# Fitting a helical minibinder to a ubiquitin-like domain

A histidine on a short loop marks one edge of this binding site. Beside it lie strands bearing isoleucine, valines and a second histidine, and beyond them a loop containing a cysteine. The target is a ubiquitin-like domain-containing protein from Pristionchus, possibly just one domain of it, and the binder has 72 residues.

Target sequence: MDQLQSSDGVTVKLVLVCGKSASFLFPSTSTAGEITEAVHVDWPSEWEDEKVENSSMLKLIYHGRFLHGSVSLQTLGFEAGSATAMHLVTRESLPQPDSKEKQSNRKQRRCCNCCSLS

Starting binder: SEDFDDLDDGALKAVIVRLLKIIVAKIENGESIIAPARKLKKIKDKHPGSKAVKMIKDLIDMYVAAAEEEES

Predicted structure:
């Protein structure tokens, strides 16, 4: 949907913690995952210092909650012609699960691919 | 400057940014955001004409509303 009028979609203002912001227009059927992916693909040049490697490092916060990637704008109650602001969080992926003991031992002993090439 | 004696816009922005980072961390940990959101509200109420406040006003309003709902 590259030709969307504001009356036909939801205007989502994404605000970074540093105060930079940009507005994007999405169909009300767009999900949080689709929004973060679209923004990652067309990352504003003004946000270069905040750029992440992939869209999975982007999270949206609306009304004090992280949005699951499958949640759509219409599920949140937004309809065509609506406007909202959301906090776009640019965080790196979380580290490995809580099996640290196993991984630290493997990591040290492996150190690289050559130690465990099967 | 007279308008920024104790309330320098750069200092205000730094405080707002710090509070927003605290809020994000609390949301990640499932913790209440009431305390930092109240501080954001105080800053907004005391400095409504501040450029720093205006720039981040949408987030301040969102988190204040979320905190008020959490309280009720």

The structures and binding effects here are a model's presumably reasonable guesses, and none has been measured.

Binder helix 1 runs from the target's V17 and C18 to its I61 and F66, while helix 3 stretches from the target's G19, past H87, to H63. Every substitution is made in the binder, and each design is compared with the parent sequence, meaning the best one so far.

## Helix 1 and the target's nonpolar side chains

V24A is computed to be unfavorable. The binder's valine rests against target I61 and V89, whereas alanine only grazes I61 and F66 and no longer reaches V89. Removing two methyl groups probably leaves this hydrophobic patch poorly filled.

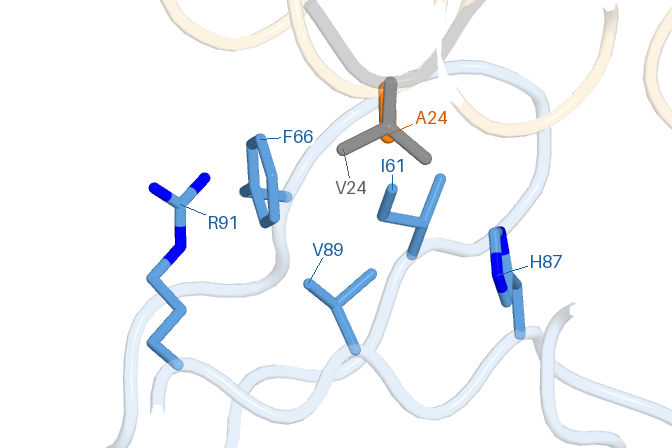
V24A near target I61, F66, H87, V89 and R91, with the old side chain in gray, the new one in orange and target residues in blue. The close-ups each come from a single predicted structure, whose polar contacts are dashed; the text follows the consensus of the predictions, so the two can differ.

K21V is predicted to be tolerated, with no real change. The helix 1 lysine leans on target V17, and the shorter valine just brushes it. That contact seems to matter little, and the parent sequence keeps its lysine.

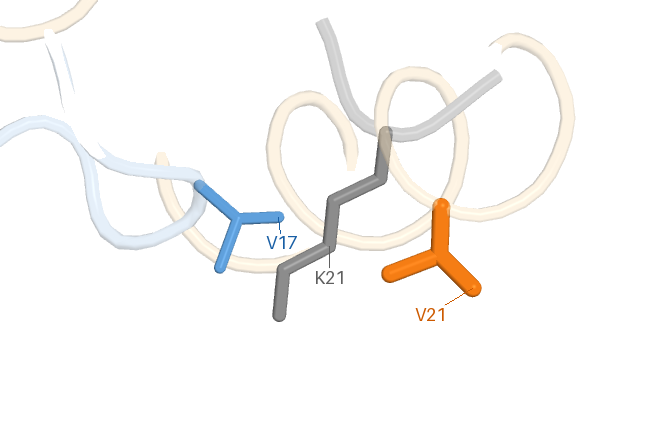
K21V beside target V17.

## Helix 3 across the strands

L59E comes out far behind in the prediction. Like leucine, glutamate lies against target V15 and H87, but it brings a charge to a spot where shedding water is likely costly. Binder M62 gains contact with H87, while the binder's K13 loses its hydrogen bond to the target C18 backbone, and its M55 and D58 separate from target G19 and A85.

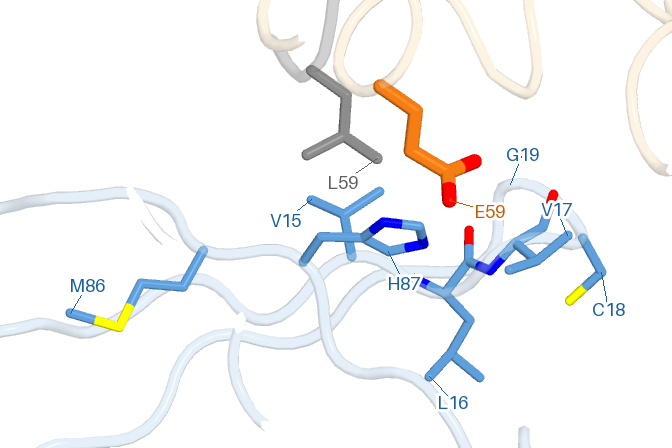
L59E with target V15 through G19, M86 and H87.

With A65D, the prediction stays about level. Alanine and aspartate both sit at the fringe of target H63, which may explain why a charge is acceptable here. A distant salt bridge between binder E28 and target R91 disappears without evident cost. The substitution is not kept.

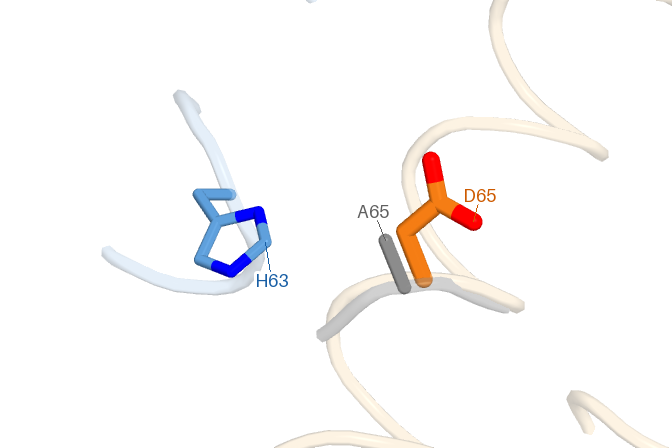
A65D next to target H63.

The pair M55Q/L59W is predicted to be severely damaging. In the parent sequence, M55 covers target G19 and L59 meets V15 and H87; with the substitutions, the model cannot place the binder reliably. Tryptophan may be too bulky, or glutamine too polar, but their effects cannot be separated.

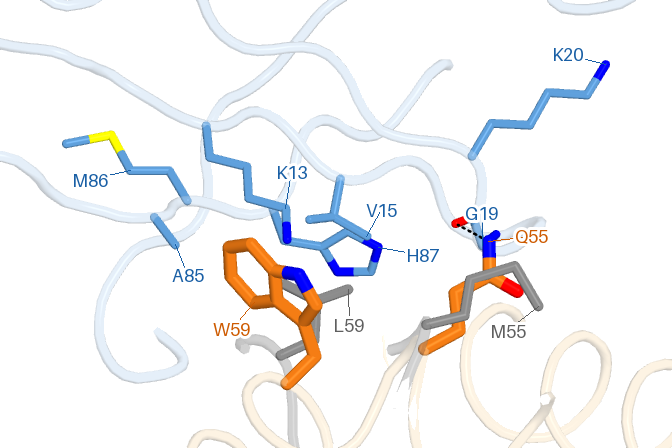
M55Q/L59W among target K13, V15, G19, K20, A85, M86 and H87.

## The C18 backbone and the patch around I61

D6G/K13R is expected to be a stronger binder and becomes the parent sequence. Position 6, in a binder loop, has no lasting contact with the target before or after. On helix 1, arginine makes the same hydrogen bond to the target C18 backbone that lysine did. Its guanidinium group is well suited to backbone carbonyls, but the contacts do not explain the gain, and either substitution could be responsible.

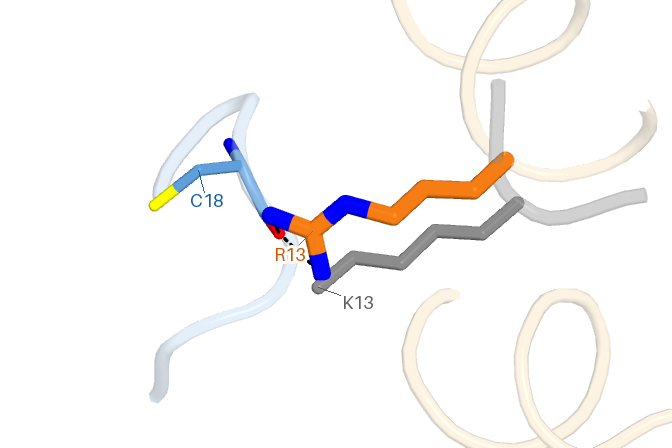
The binder's K13R beside target C18.

R13N/Y63R is computed to be strongly unfavorable, and no dependable binding geometry emerges. It replaces both the arginine bonded to target C18 and the helix 3 tyrosine that lies against target I61 and G64 and hydrogen-bonds to H87. Asparagine may be too short to reach, and arginine may be a poor stand-in for an aromatic ring on a nonpolar surface.

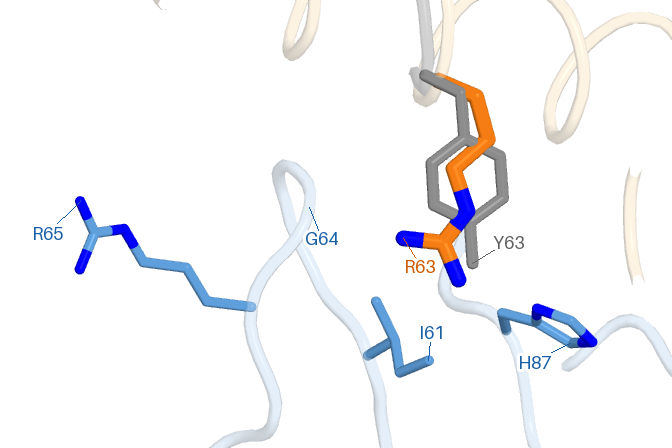
Y63R, with the variant laid onto the earlier design's pose, near target I61, G64, R65 and H87.

V24F is expected to be a much weaker binder. Phenylalanine keeps valine's contacts with target I61 and V89 and extends to H87, S93 and P95. On helix 3, M62 picks up target M86, but M55 leaves G19 and A66 leaves H63. The large ring plausibly shifts the whole binder, so touching more of the target need not mean fitting it better.

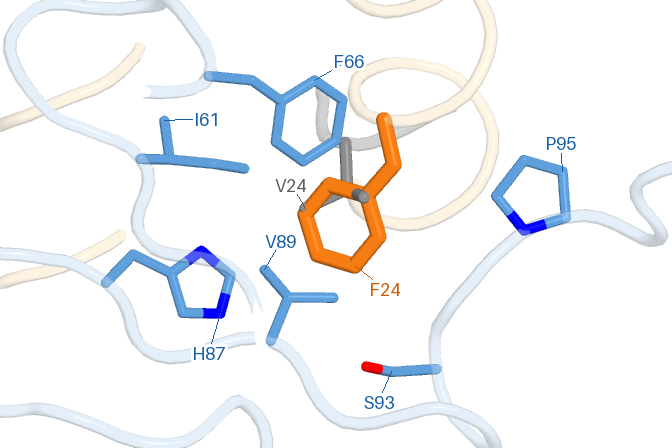
V24F with target I61, F66, H87, V89, S93 and P95.

## The H63 loop and the middle of helix 1

M62L/E69S falls far behind in the prediction. The binder's methionine lies along target Y62 and H63, while leucine keeps Y62 and trades H63 for A85 and M86. Serine only skims H63, to which glutamate made a hydrogen bond. Binder Y63 also settles against target H87 and away from G64. Both substitutions loosen the hold on the H63 loop, a possible cause of the drop.

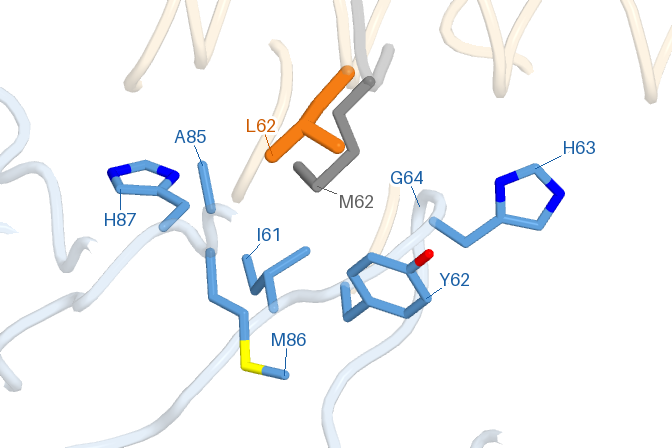
M62L with target I61 through G64, A85, M86 and H87.

E69N, on its own, is inferior by the score. Asparagine loses glutamate's hydrogen bond to target H63 and finds no stable partner. Binder M62 slips from target Y62 and H63 toward M86, Y63 leans onto H87, and M55 loses G19. Together with the serine design, this suggests that glutamate's reach, and perhaps its charge, helps hold this end of helix 3.

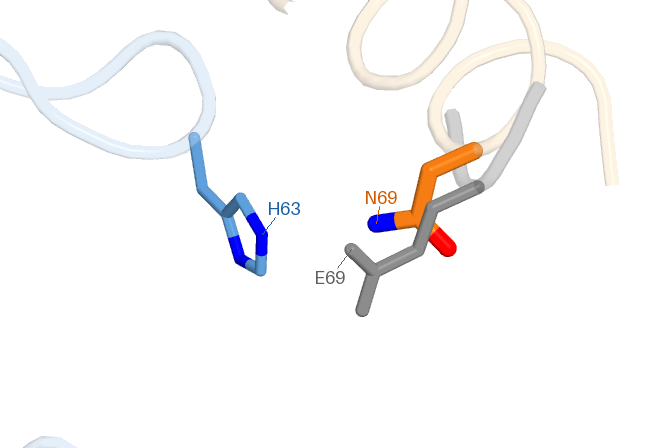
E69N near target H63.

L20D/I27V is predicted to be very damaging, leaving the binder's placement uncertain. These helix 1 positions normally supply a leucine against target V17 and an isoleucine against I61, G64 and F66. A carboxylate facing valine is the more drastic chemical change, though shortening the isoleucine could also contribute.

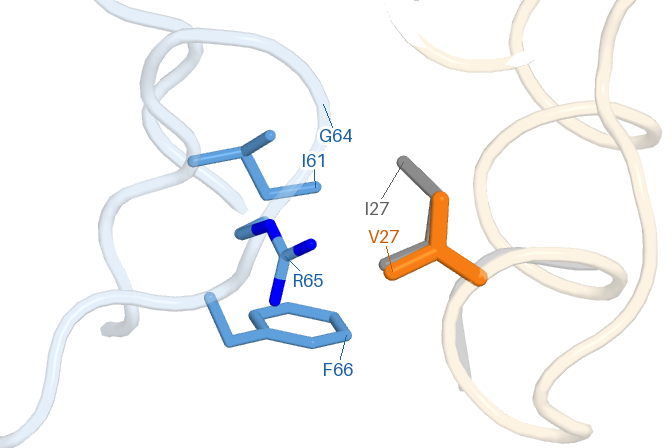
I27V, with the variant laid onto the earlier design's pose, near target I61, G64, R65 and F66.

For L20W/A66Y, the computed result is also highly unfavorable, and the model settles on no trustworthy complex. Large rings replace the leucine at target V17 and the helix 3 alanine that sits against H63. Crowding at either place could keep the helices from lying flat on the target.

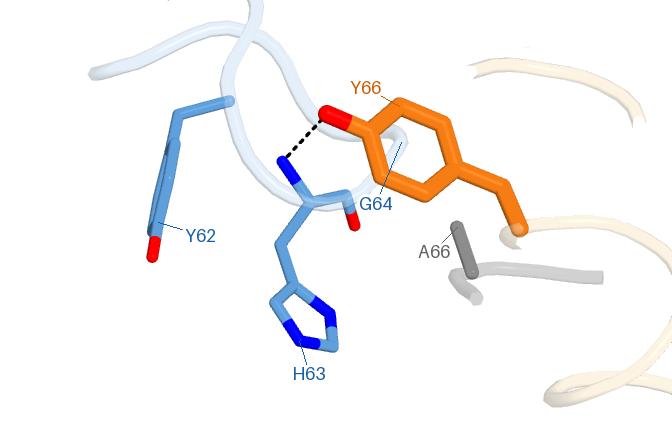
A66Y beside target Y62, H63 and G64.

## The length of helix 3 and the patch at V89

D58E comes out behind in the prediction. Glutamate preserves aspartate's salt bridge to the target's K13 and its contact with A85, and also presses against that lysine. Further along the helix, however, M62 and A66 both lose target H63. The extra methylene may nudge the helix out of position even though the charge is unchanged.

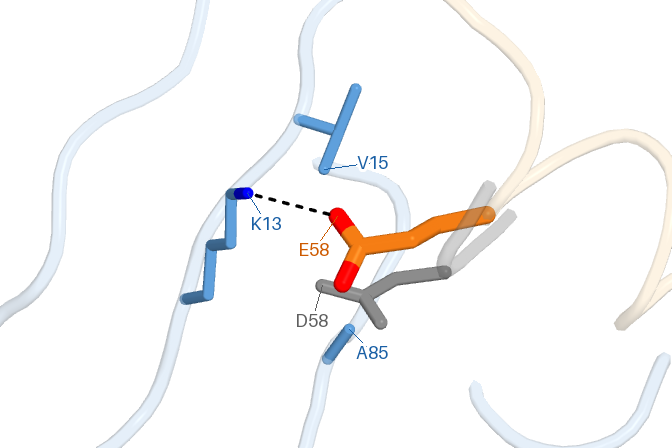
D58E with target K13, V15 and A85.

M62P/Y63Q is expected to be a far weaker binder, with no convincing docked arrangement. It removes the methionine along target Y62 and H63 and the tyrosine that spans I61, G64 and H87. Proline tends to disrupt helices, and glutamine lacks tyrosine's broad ring, so the problem could lie in folding, in the interface or in both.

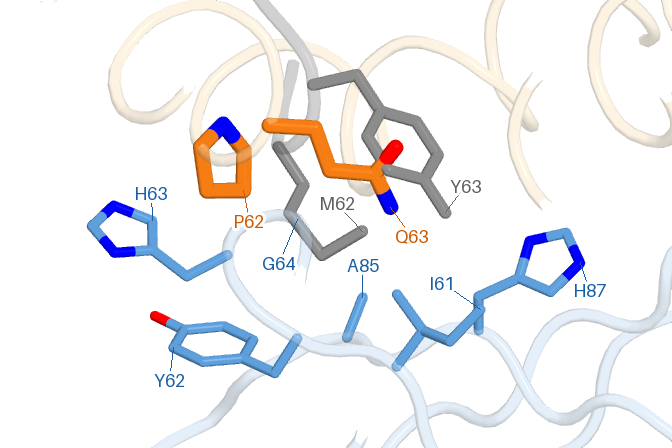
M62P/Y63Q with target I61 through G64, A85 and H87.

I56Y is predicted to be advantageous and joins the parent sequence. The binder's isoleucine makes only glancing contact with target V15, L16, V17 and G19. Tyrosine lies against V17, C18 and G19 and hydrogen-bonds to their backbone. A loop with exposed peptide groups seems well matched to a long, flat side chain tipped with a hydroxyl.

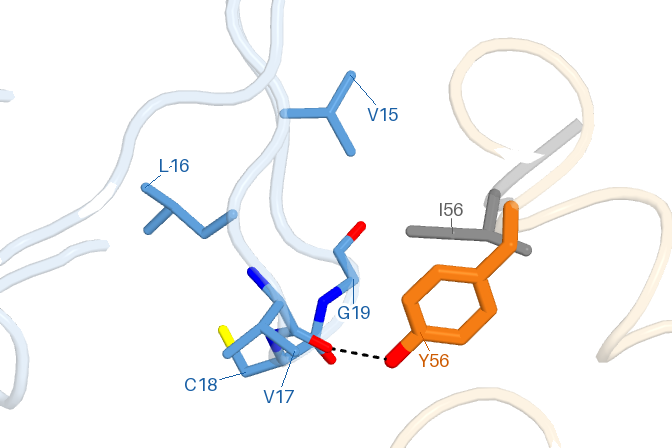
I56Y against target V15 through G19.

V24E is computed to be unfavorable. Glutamate retains valine's contact with target V89 but loses I61, while binder I27 gains target R65 and E28 loses F66. A charged group probably suits this nonpolar patch poorly. Alanine, phenylalanine and glutamate all trail valine, which suggests that both size and hydrophobicity matter here.

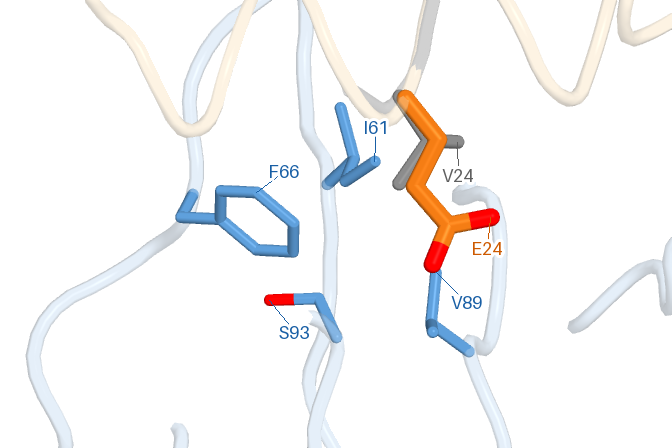
V24E, with the old binder laid onto the new pose, near target I61, F66, V89 and S93.

## The whole interface

The best design carries D6G/K13R/I56Y. It comes out far ahead of the starting binder in the prediction, and its interface is modelled with confidence.

Final binder: SEDFDGLDDGALRAVIVRLLKIIVAKIENGESIIAPARKLKKIKDKHPGSKAVKMYKDLIDMYVAAAEEEES

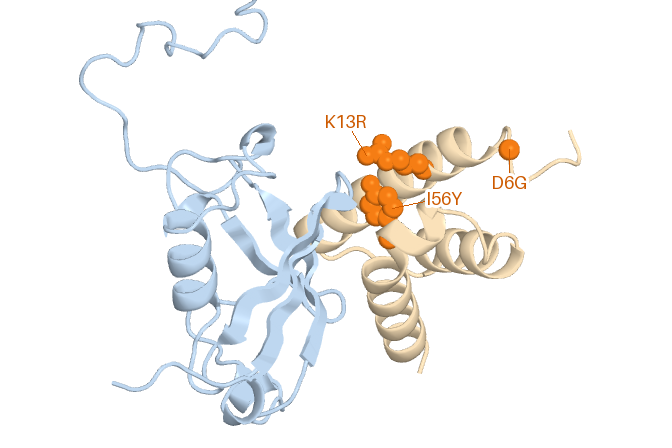
The final complex, with the target in pale blue, the binder in pale orange and side chains that differ from the start as orange spheres.

The predictions favor a closely fitted nonpolar center. That means a valine at binder position 24 against target I61 and V89, and a leucine at 59 over V15 and H87. Binder L20, I27, M62, Y63 and A66 also look worth keeping, although each was changed only as part of a pair.

At the edges, the predictions favor polar groups with suitable reach. The target's V17 to G19 backbone takes hydrogen bonds from tyrosine at binder position 56, with arginine at 13 also bonding to C18. The target's K13 pairs better with aspartate than glutamate at 58, and H63 is best served by glutamate at 69. Binder positions 21 and 65 appear more forgiving.

The changes to avoid, by these predictions, are negative charges facing the nonpolar center, a side chain smaller or much larger than valine at 24, and substitutions that draw helix 3 away from the target's H63 loop.